# Mutating a minibinder against a Nitrospirota protein

The target is a restriction endonuclease domain-containing protein from Nitrospirota.

Target sequence: MNAILRETGIETIHDQVVSEAAQRWARAFHCKVTIRTTSDHNPWADPGQQSDIAGWSFSPRGNSMQWMAEVETEDSLQNPDTQYKWKRTAVAGVPMYLLIPRGNRAQAERIAASVDLRFSSIYEYGFVNGVVQIL

Starting binder: MKIKKIEYFPPDENGEETLKITLEDENGEEVTVTAKEKDGKYSITIEAPSDSVDVEEAIRIMLSFIQ

This is the structural model for those sequences.
């Protein structure tokens, strides 16, 4: 199956994972998704989406955000500002998912607990032959 | 131009995927670039409020996402 939003040519690990997760979940949930990349020079351009990925209803009643996802890397999990980013994103009040590099679940759970935040699910990712695999 | 929004639409009933990028030029005007794909063939359309839009830059941005 061909995928229009391709991982090749995207420079950062973060953006590669965003691309793969967005396409996978858009297909699985049959929803429109919006994404933000690290190459976006205007992080405040869409105040309605603070997250890396958001899923939206196709409802004729208008666009309603249904869920959000954050993608972290080994480096961003070490950044002390990350937990506050999660807290700001969670203000939207929809289910929130986290994607982290394999082996980092315990750390991510400790960070989330420190700001009283509970993700709906935490997914781990890795790379097989240079291709993102969400486990 | 700056990326304002990137929207991915999964394959519809005909198997066509869509990627839509909303850009903002230095004057605050919105430019929309839409790529549709089916069976390995792409089409790209641009919607802009005026003829002054840098179409080459808008296409280049879209191509960086669909290569």
């Amino acid at each position: 199956m061909n995928a229009i939003l391709r991982e090749t040519g995207i420079e950062t690990i973060h953006d590669q994972v965003v691309s793969e997760a967005a396409q996978r979940w858009a297909r699985a949930f049959h929803c429109k998704v919006t994404i933000r990349t690290t190459s976006d020079h205007n992080p405040w351009a869409d105040p309605g989406q603070q997250s890396d990925i958001a899923g939206w209803s196709f409802s004729p009643r208008g666009n309603s955000m249904q869920w959000m996802a954050e993608v972290e890397t080994e480096d961003s999990l070490q950044n002390p500002d990350t937990q506050y980013k999660w807290k700001r994103t969670a203000v939207a009040g929809v289910p929130m998912y986290l994607l982290i590099p394999r082996g980092n679940r315990a750390q991510a759970e400790r960070i989330a607990a420190s700001v009283d935040l509970r993700f709906s699910s935490i997914y781990e990712y890795g790379f097989v032959n240079g291709v993102v695999q969400i486990l | 131009m700056k990326i304002k929004k990137i929207e991915y639409f999964p394959p519809d009933e005909n198997g066509e995927e869509t990627l839509k990028i909303t850009l903002e030029d230095e004057n605050g005007e919105e430019v929309t670039v839409t790529a549709k794909e089916k069976d390995g063939k792409y089409s790209i359309t641009i919607e802009a409020p005026s003829d002054s839009v840098d179409v080459e830059e808008a296409i280049r941005i879209m191509l960086s996402f669909i290569q």

All structures and binding effects described here are computer predictions, and none has been measured at the bench.

## The binder's first strand and C-terminus

Q: The binder's Ile6, in its first strand, rests against target Ile35 and shares a backbone hydrogen bond with it. What does p.Ile6Val do?

A: Computed binding goes down sharply, and the starting design remains the baseline. The mutant cannot be placed reliably on the target. Valine is only one carbon smaller, which suggests that the fit against Ile35 needs the whole isoleucine side chain.

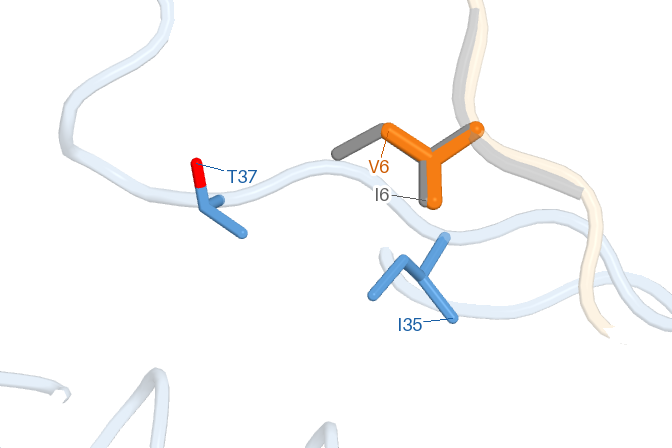
The p.Ile6Val mutant is laid onto the baseline's pose near target Ile35 and Thr37, with the old side chain in gray, the new one in orange and target residues in blue. Each close-up shows one of several predicted models, with close polar atoms joined by dashes; the discussion ignores those that don't recur across predictions.

Q: Gln67, the binder's last residue, only grazes target Arg6 and Thr8. How does p.Gln67Met fare?

A: It lowers computed binding and is dropped. The predicted pose becomes uncertain, so there are no dependable contacts to explain the loss.

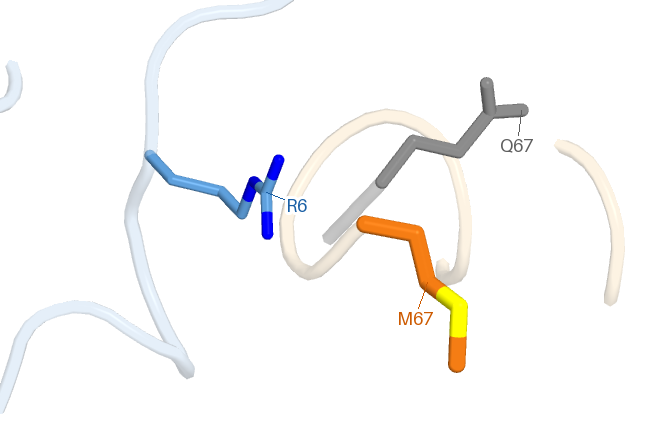
The p.Gln67Met mutation is shown beside target Arg6.

Q: What if the same lightly touching glutamine is shortened, with p.Gln67Asn?

A: Computed binding holds about level, and the baseline keeps Gln67. Asparagine makes no lasting contact with the target, so the glutamine's contacts seem dispensable. This end of the binder may simply suit a polar amide better than a greasy methionine.

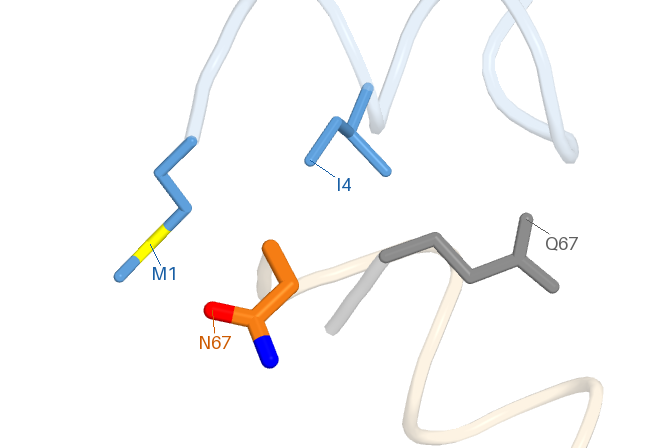
The p.Gln67Asn mutation appears with target Met1 and Ile4.

## Where the binder's sheet meets the target's helix

Q: On the binder's second strand, Leu19 lies against Ile4 and Leu5 near the target's N-terminus. What comes of p.Leu19Lys?

A: Computed binding goes up by a wide margin, and this mutant becomes the baseline. Lys19 itself only brushes target Gln23, but the binder settles into a different position. Its Tyr8 leaves target Ile4, nestles against Ser19 and Ala22 in the target's helix, and forms a hydrogen bond with Ser19. Binder Lys5 and Glu7 lose their packing against target Thr34 and Lys32, respectively. The gain plausibly comes from this reseating more than from any contact the lysine makes.

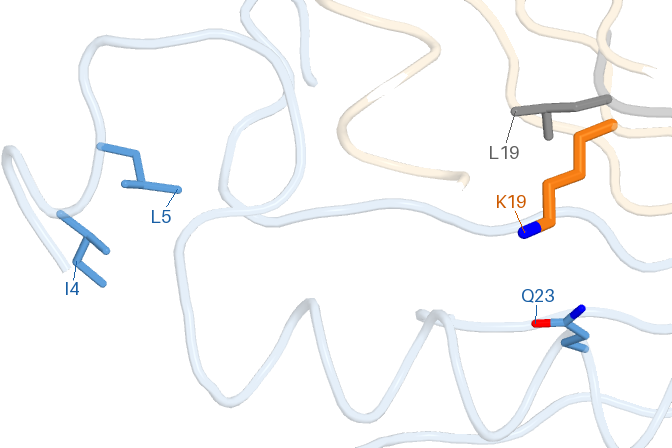
The p.Leu19Lys mutation is drawn with target Ile4, Leu5 and Gln23.

Q: Binder Tyr8 now sits among target Ser19, Ala22, Gln23 and Ile35, hydrogen bonding to Ser19 and, backbone to backbone, to Val33. What happens when p.Tyr8Phe removes its hydroxyl?

A: There is little change in computed binding, and Tyr8 stays. Phenylalanine loses the bond to Ser19 but keeps the same packing partners and the backbone bond. The ring appears to matter more than the hydroxyl.

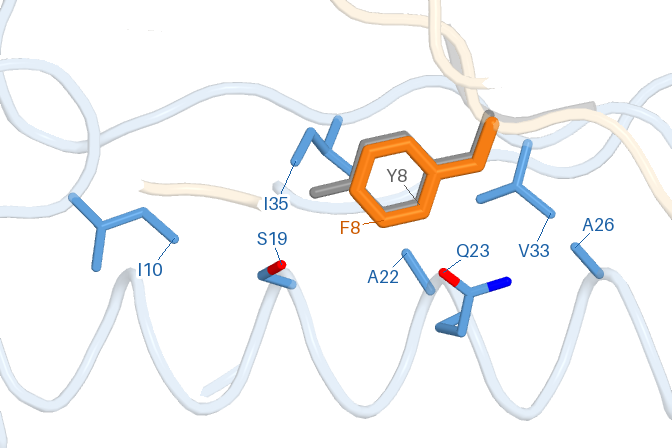
The p.Tyr8Phe mutation is shown among target residues including Ser19, Ala22, Gln23, Val33 and Ile35.

## Along the strand pairing

Q: Early in the first strand, binder Ile3 leans on target Thr8. What is the effect of p.Ile3Gln?

A: Computed binding falls steeply, so Ile3 is retained. Gln3 trades the Thr8 contact for a backbone hydrogen bond to target Asn42, and binder Tyr8 stops packing against target Ser19. The new polar bond apparently cannot replace the nonpolar contact.

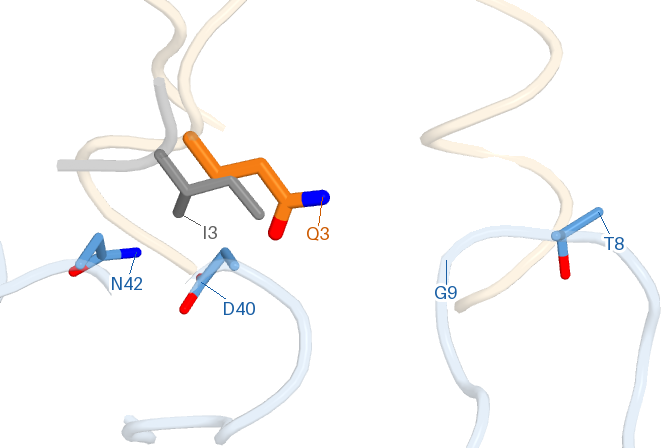
The p.Ile3Gln mutation appears with target Thr8, Gly9, Asp40 and Asn42.

Q: Binder Ile6 still meets target Ile35 through both backbone and side chain. How does the design respond to p.Ile6Arg?

A: With a large drop in computed binding, leaving the baseline unchanged. Arg6 keeps both links to Ile35 and adds salt bridges to target Glu11 and Asp40. However, the binder moves: its Tyr8 loses both packing and hydrogen bonding with target Ser19, and its Glu17 no longer rests on target Arg27. Accommodating the long, charged side chain probably costs more elsewhere than the salt bridges return.

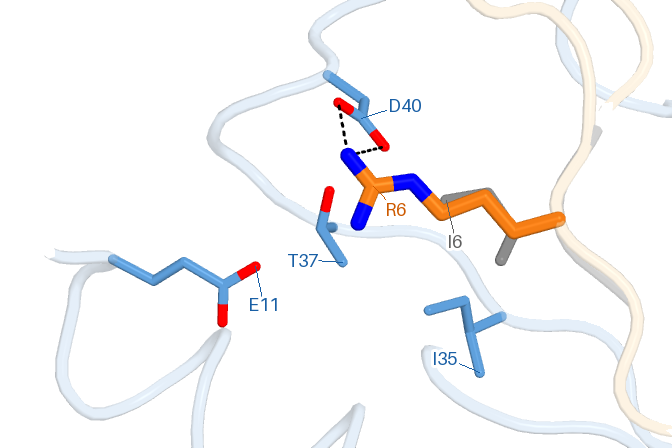
The p.Ile6Arg mutation is drawn with target Glu11, Ile35, Thr37 and Asp40.

Q: Binder Phe9 lies against target Lys32 and Phe58. Where does p.Phe9Val take the design?

A: Far down in computed binding, and the mutant is set aside. No trustworthy pose emerges. Valine generally suits a strand, but it likely lacks the reach and flat surface with which a ring covers the hydrocarbon stem of a lysine.

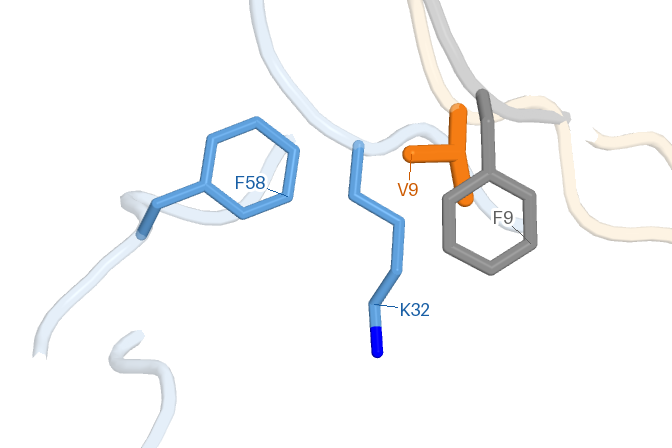
The p.Phe9Val mutation is shown beside target Lys32 and Phe58.

Q: What about an aromatic ring at binder Ile6, the partner of target Ile35, through p.Ile6Phe?

A: Computed binding goes down heavily, and Ile6 is kept. Phe6 preserves the backbone bond and the packing with Ile35, but binder Tyr8 loses its packing against target Ser19. Smaller, charged and aromatic replacements all do much worse here, which points to a need for isoleucine's particular shape.

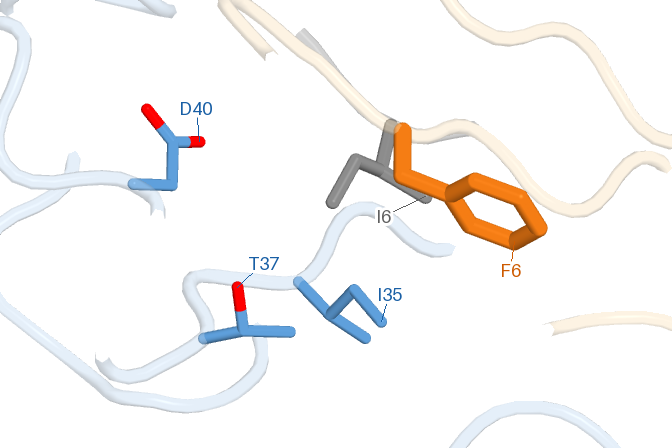
The p.Ile6Phe mutation appears with target Ile35, Thr37 and Asp40.

## Side chains facing the target's helix

Q: Binder Lys19 makes only glancing contact with target Gln23. What does p.Lys19Ile change?

A: Computed binding stays much the same, and Lys19 is carried on. Ile19 touches Gln23 just as lightly. The pose adjusts, bringing binder Lys4 against target Asn42 with a backbone hydrogen bond, and binder Lys5 close to the similarly charged target Lys32. Since isoleucine serves about as well as lysine, the earlier gain probably owes more to removing leucine, with its hold on target Ile4 and Leu5, than to adding a charge.

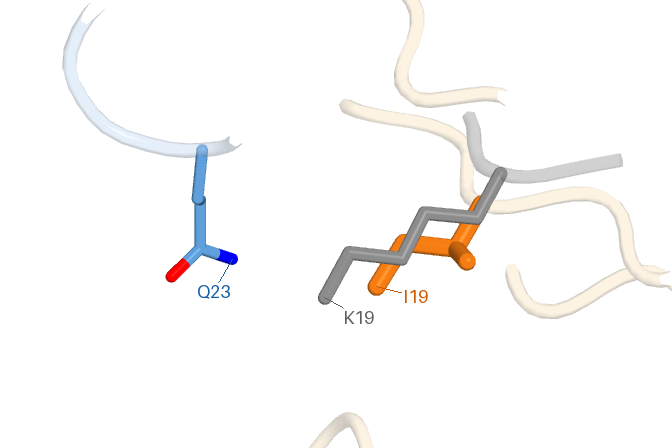
The p.Lys19Ile mutation is drawn next to target Gln23.

Q: The ring of binder Tyr8 contacts target Ser19, Ala22, Gln23 and Ile35. What follows from p.Tyr8Thr?

A: A steep fall in computed binding rules this mutant out, and its placement on the target is uncertain. Given that phenylalanine is tolerated, threonine is probably too small to fill the space between the target's helix and strand.

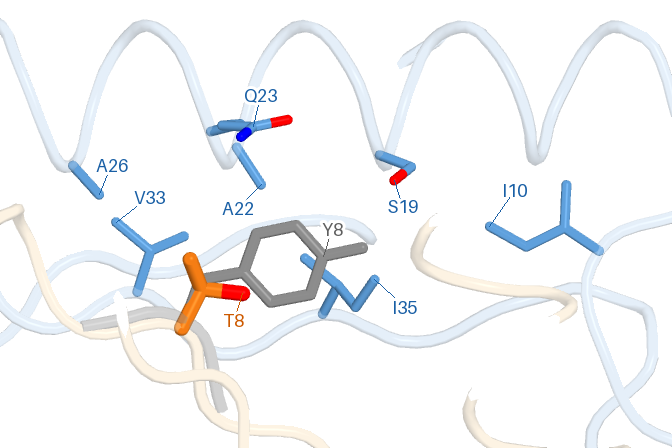
The p.Tyr8Thr mutant is laid onto the baseline's pose among target residues including Ser19, Ala22, Gln23 and Ile35.

## The first strand beside target Thr8, Lys32 and Thr34

Q: Binder Ile3 packs against target Thr8. How does an acidic side chain do there, in p.Ile3Glu?

A: It sends computed binding far down and is not adopted. Glu3 merely skims target Thr37 and Ser39. Binder Lys19 gains packing with target Gln23, while binder Tyr8 loses it with target Ser19. Both polar replacements give up Thr8, suggesting that this position needs a nonpolar side chain.

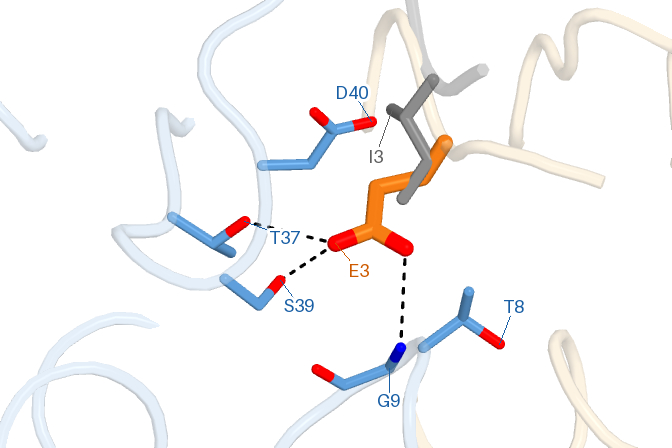
The p.Ile3Glu mutation is shown with target Thr8, Gly9, Thr37, Ser39 and Asp40.

Q: Binder Glu7 forms a salt bridge with target Lys32. What is the result of p.Glu7Gln?

A: Computed binding drops a long way, so Glu7 remains. The salt bridge disappears, the binder shifts, and Gln7 has only faint contact with target Lys32, Val33 and Thr34. Glutamine is nearly the same size as glutamate, making the lost charge the likely cause.

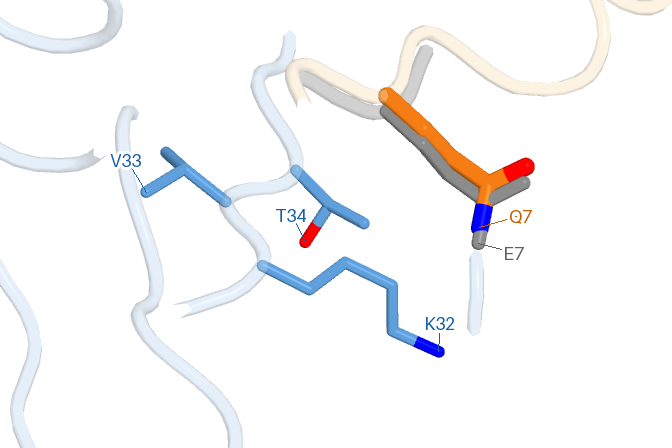
The p.Glu7Gln mutation appears alongside target Lys32, Val33 and Thr34.

Q: Binder Lys5 has no consistent contact with the target in the baseline. What does p.Lys5Leu bring?

A: Computed binding goes up, and the mutant takes over as the baseline. Leu5 lightly touches target Thr34, and binder Glu7 regains its packing against target Lys32. Removing a positive charge near Lys32 may help that pair settle together, though leucine's own small contact could also contribute.

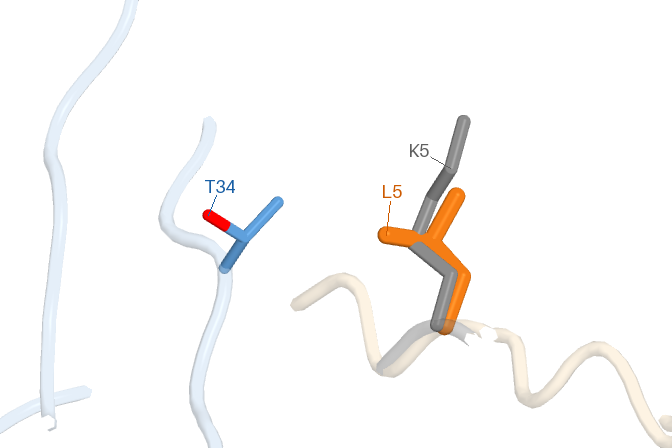
The p.Lys5Leu mutation is drawn beside target Thr34.

## The binder's helix and first loop

Q: In the binder's helix, Phe65 covers target Gly9, Ile10, Ile35 and Thr37. How does p.Phe65Leu compare?

A: Computed binding declines, and Phe65 stays. Leu65 reaches only Ile10, while binder Ile3 and Ser64 lose their packing against target Thr8 and Ile10, respectively. The larger ring seems to span this patch and help keep neighboring contacts in place.

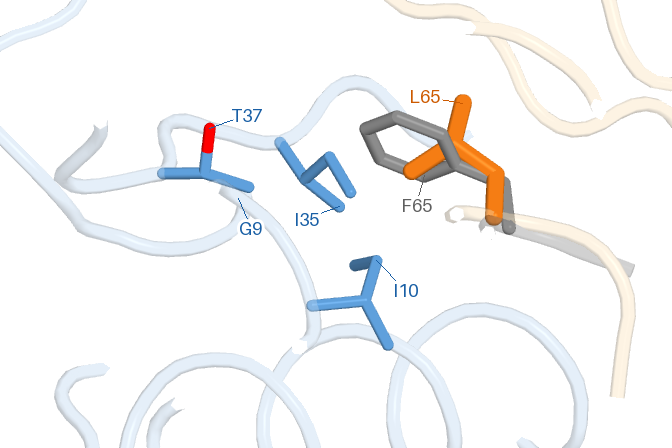
The p.Phe65Leu mutation is shown with target Gly9, Ile10, Ile35 and Thr37.

Q: Binder Pro11, in the loop after the first strand, rests on target Arg27. What happens with p.Pro11Tyr?

A: The mutation takes computed binding down and is discarded. Tyr11 still lies against Arg27, and binder Phe9 picks up contact with target Phe58, so the contacts do not explain the decline. Proline's rigidity may help shape the loop.

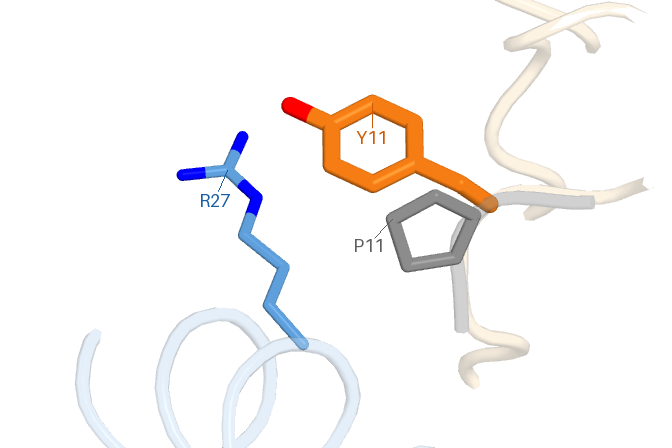
The p.Pro11Tyr mutation appears next to target Arg27.

## The whole interface

The best design carries p.Leu19Lys and p.Lys5Leu. Its computed binding is far above that of the starting binder, and its interface is predicted with confidence.

Final binder: MKIKLIEYFPPDENGEETKKITLEDENGEEVTVTAKEKDGKYSITIEAPSDSVDVEEAIRIMLSFIQ

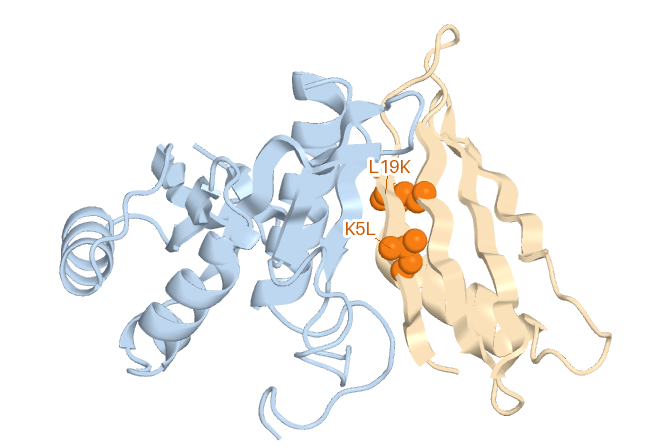
The final complex shows the target in pale blue and the binder in pale orange, with the side chains changed by p.Lys5Leu and p.Leu19Lys as orange spheres.

The predictions favor a binder whose first strand pairs with the target's, through backbone bonds from binder positions 6 and 8 to target Ile35 and Val33. On that strand they favor a nonpolar Ile3 against target Thr8, isoleucine specifically at position 6, and a negative charge at position 7 for target Lys32. Position 8 calls for an aromatic ring, tyrosine or phenylalanine, against the target's helix, and position 9 for a ring beside target Lys32. Beyond the strand, binder Pro11 is preferred at target Arg27, and binder Phe65 over the patch around target Ile10 and Ile35.

Both predicted gains come from binder positions that end up hardly touching the target: leucine does better than lysine at position 5, while lysine or isoleucine suits position 19. The predictions argue against leucine at 19, methionine at 67, polar residues at 3, neutralizing Glu7, and shrinking the rings at 8, 9 or 65. They also disfavor new salt bridges or hydrogen bonds that come at the price of loosening binder Tyr8 from the target's helix.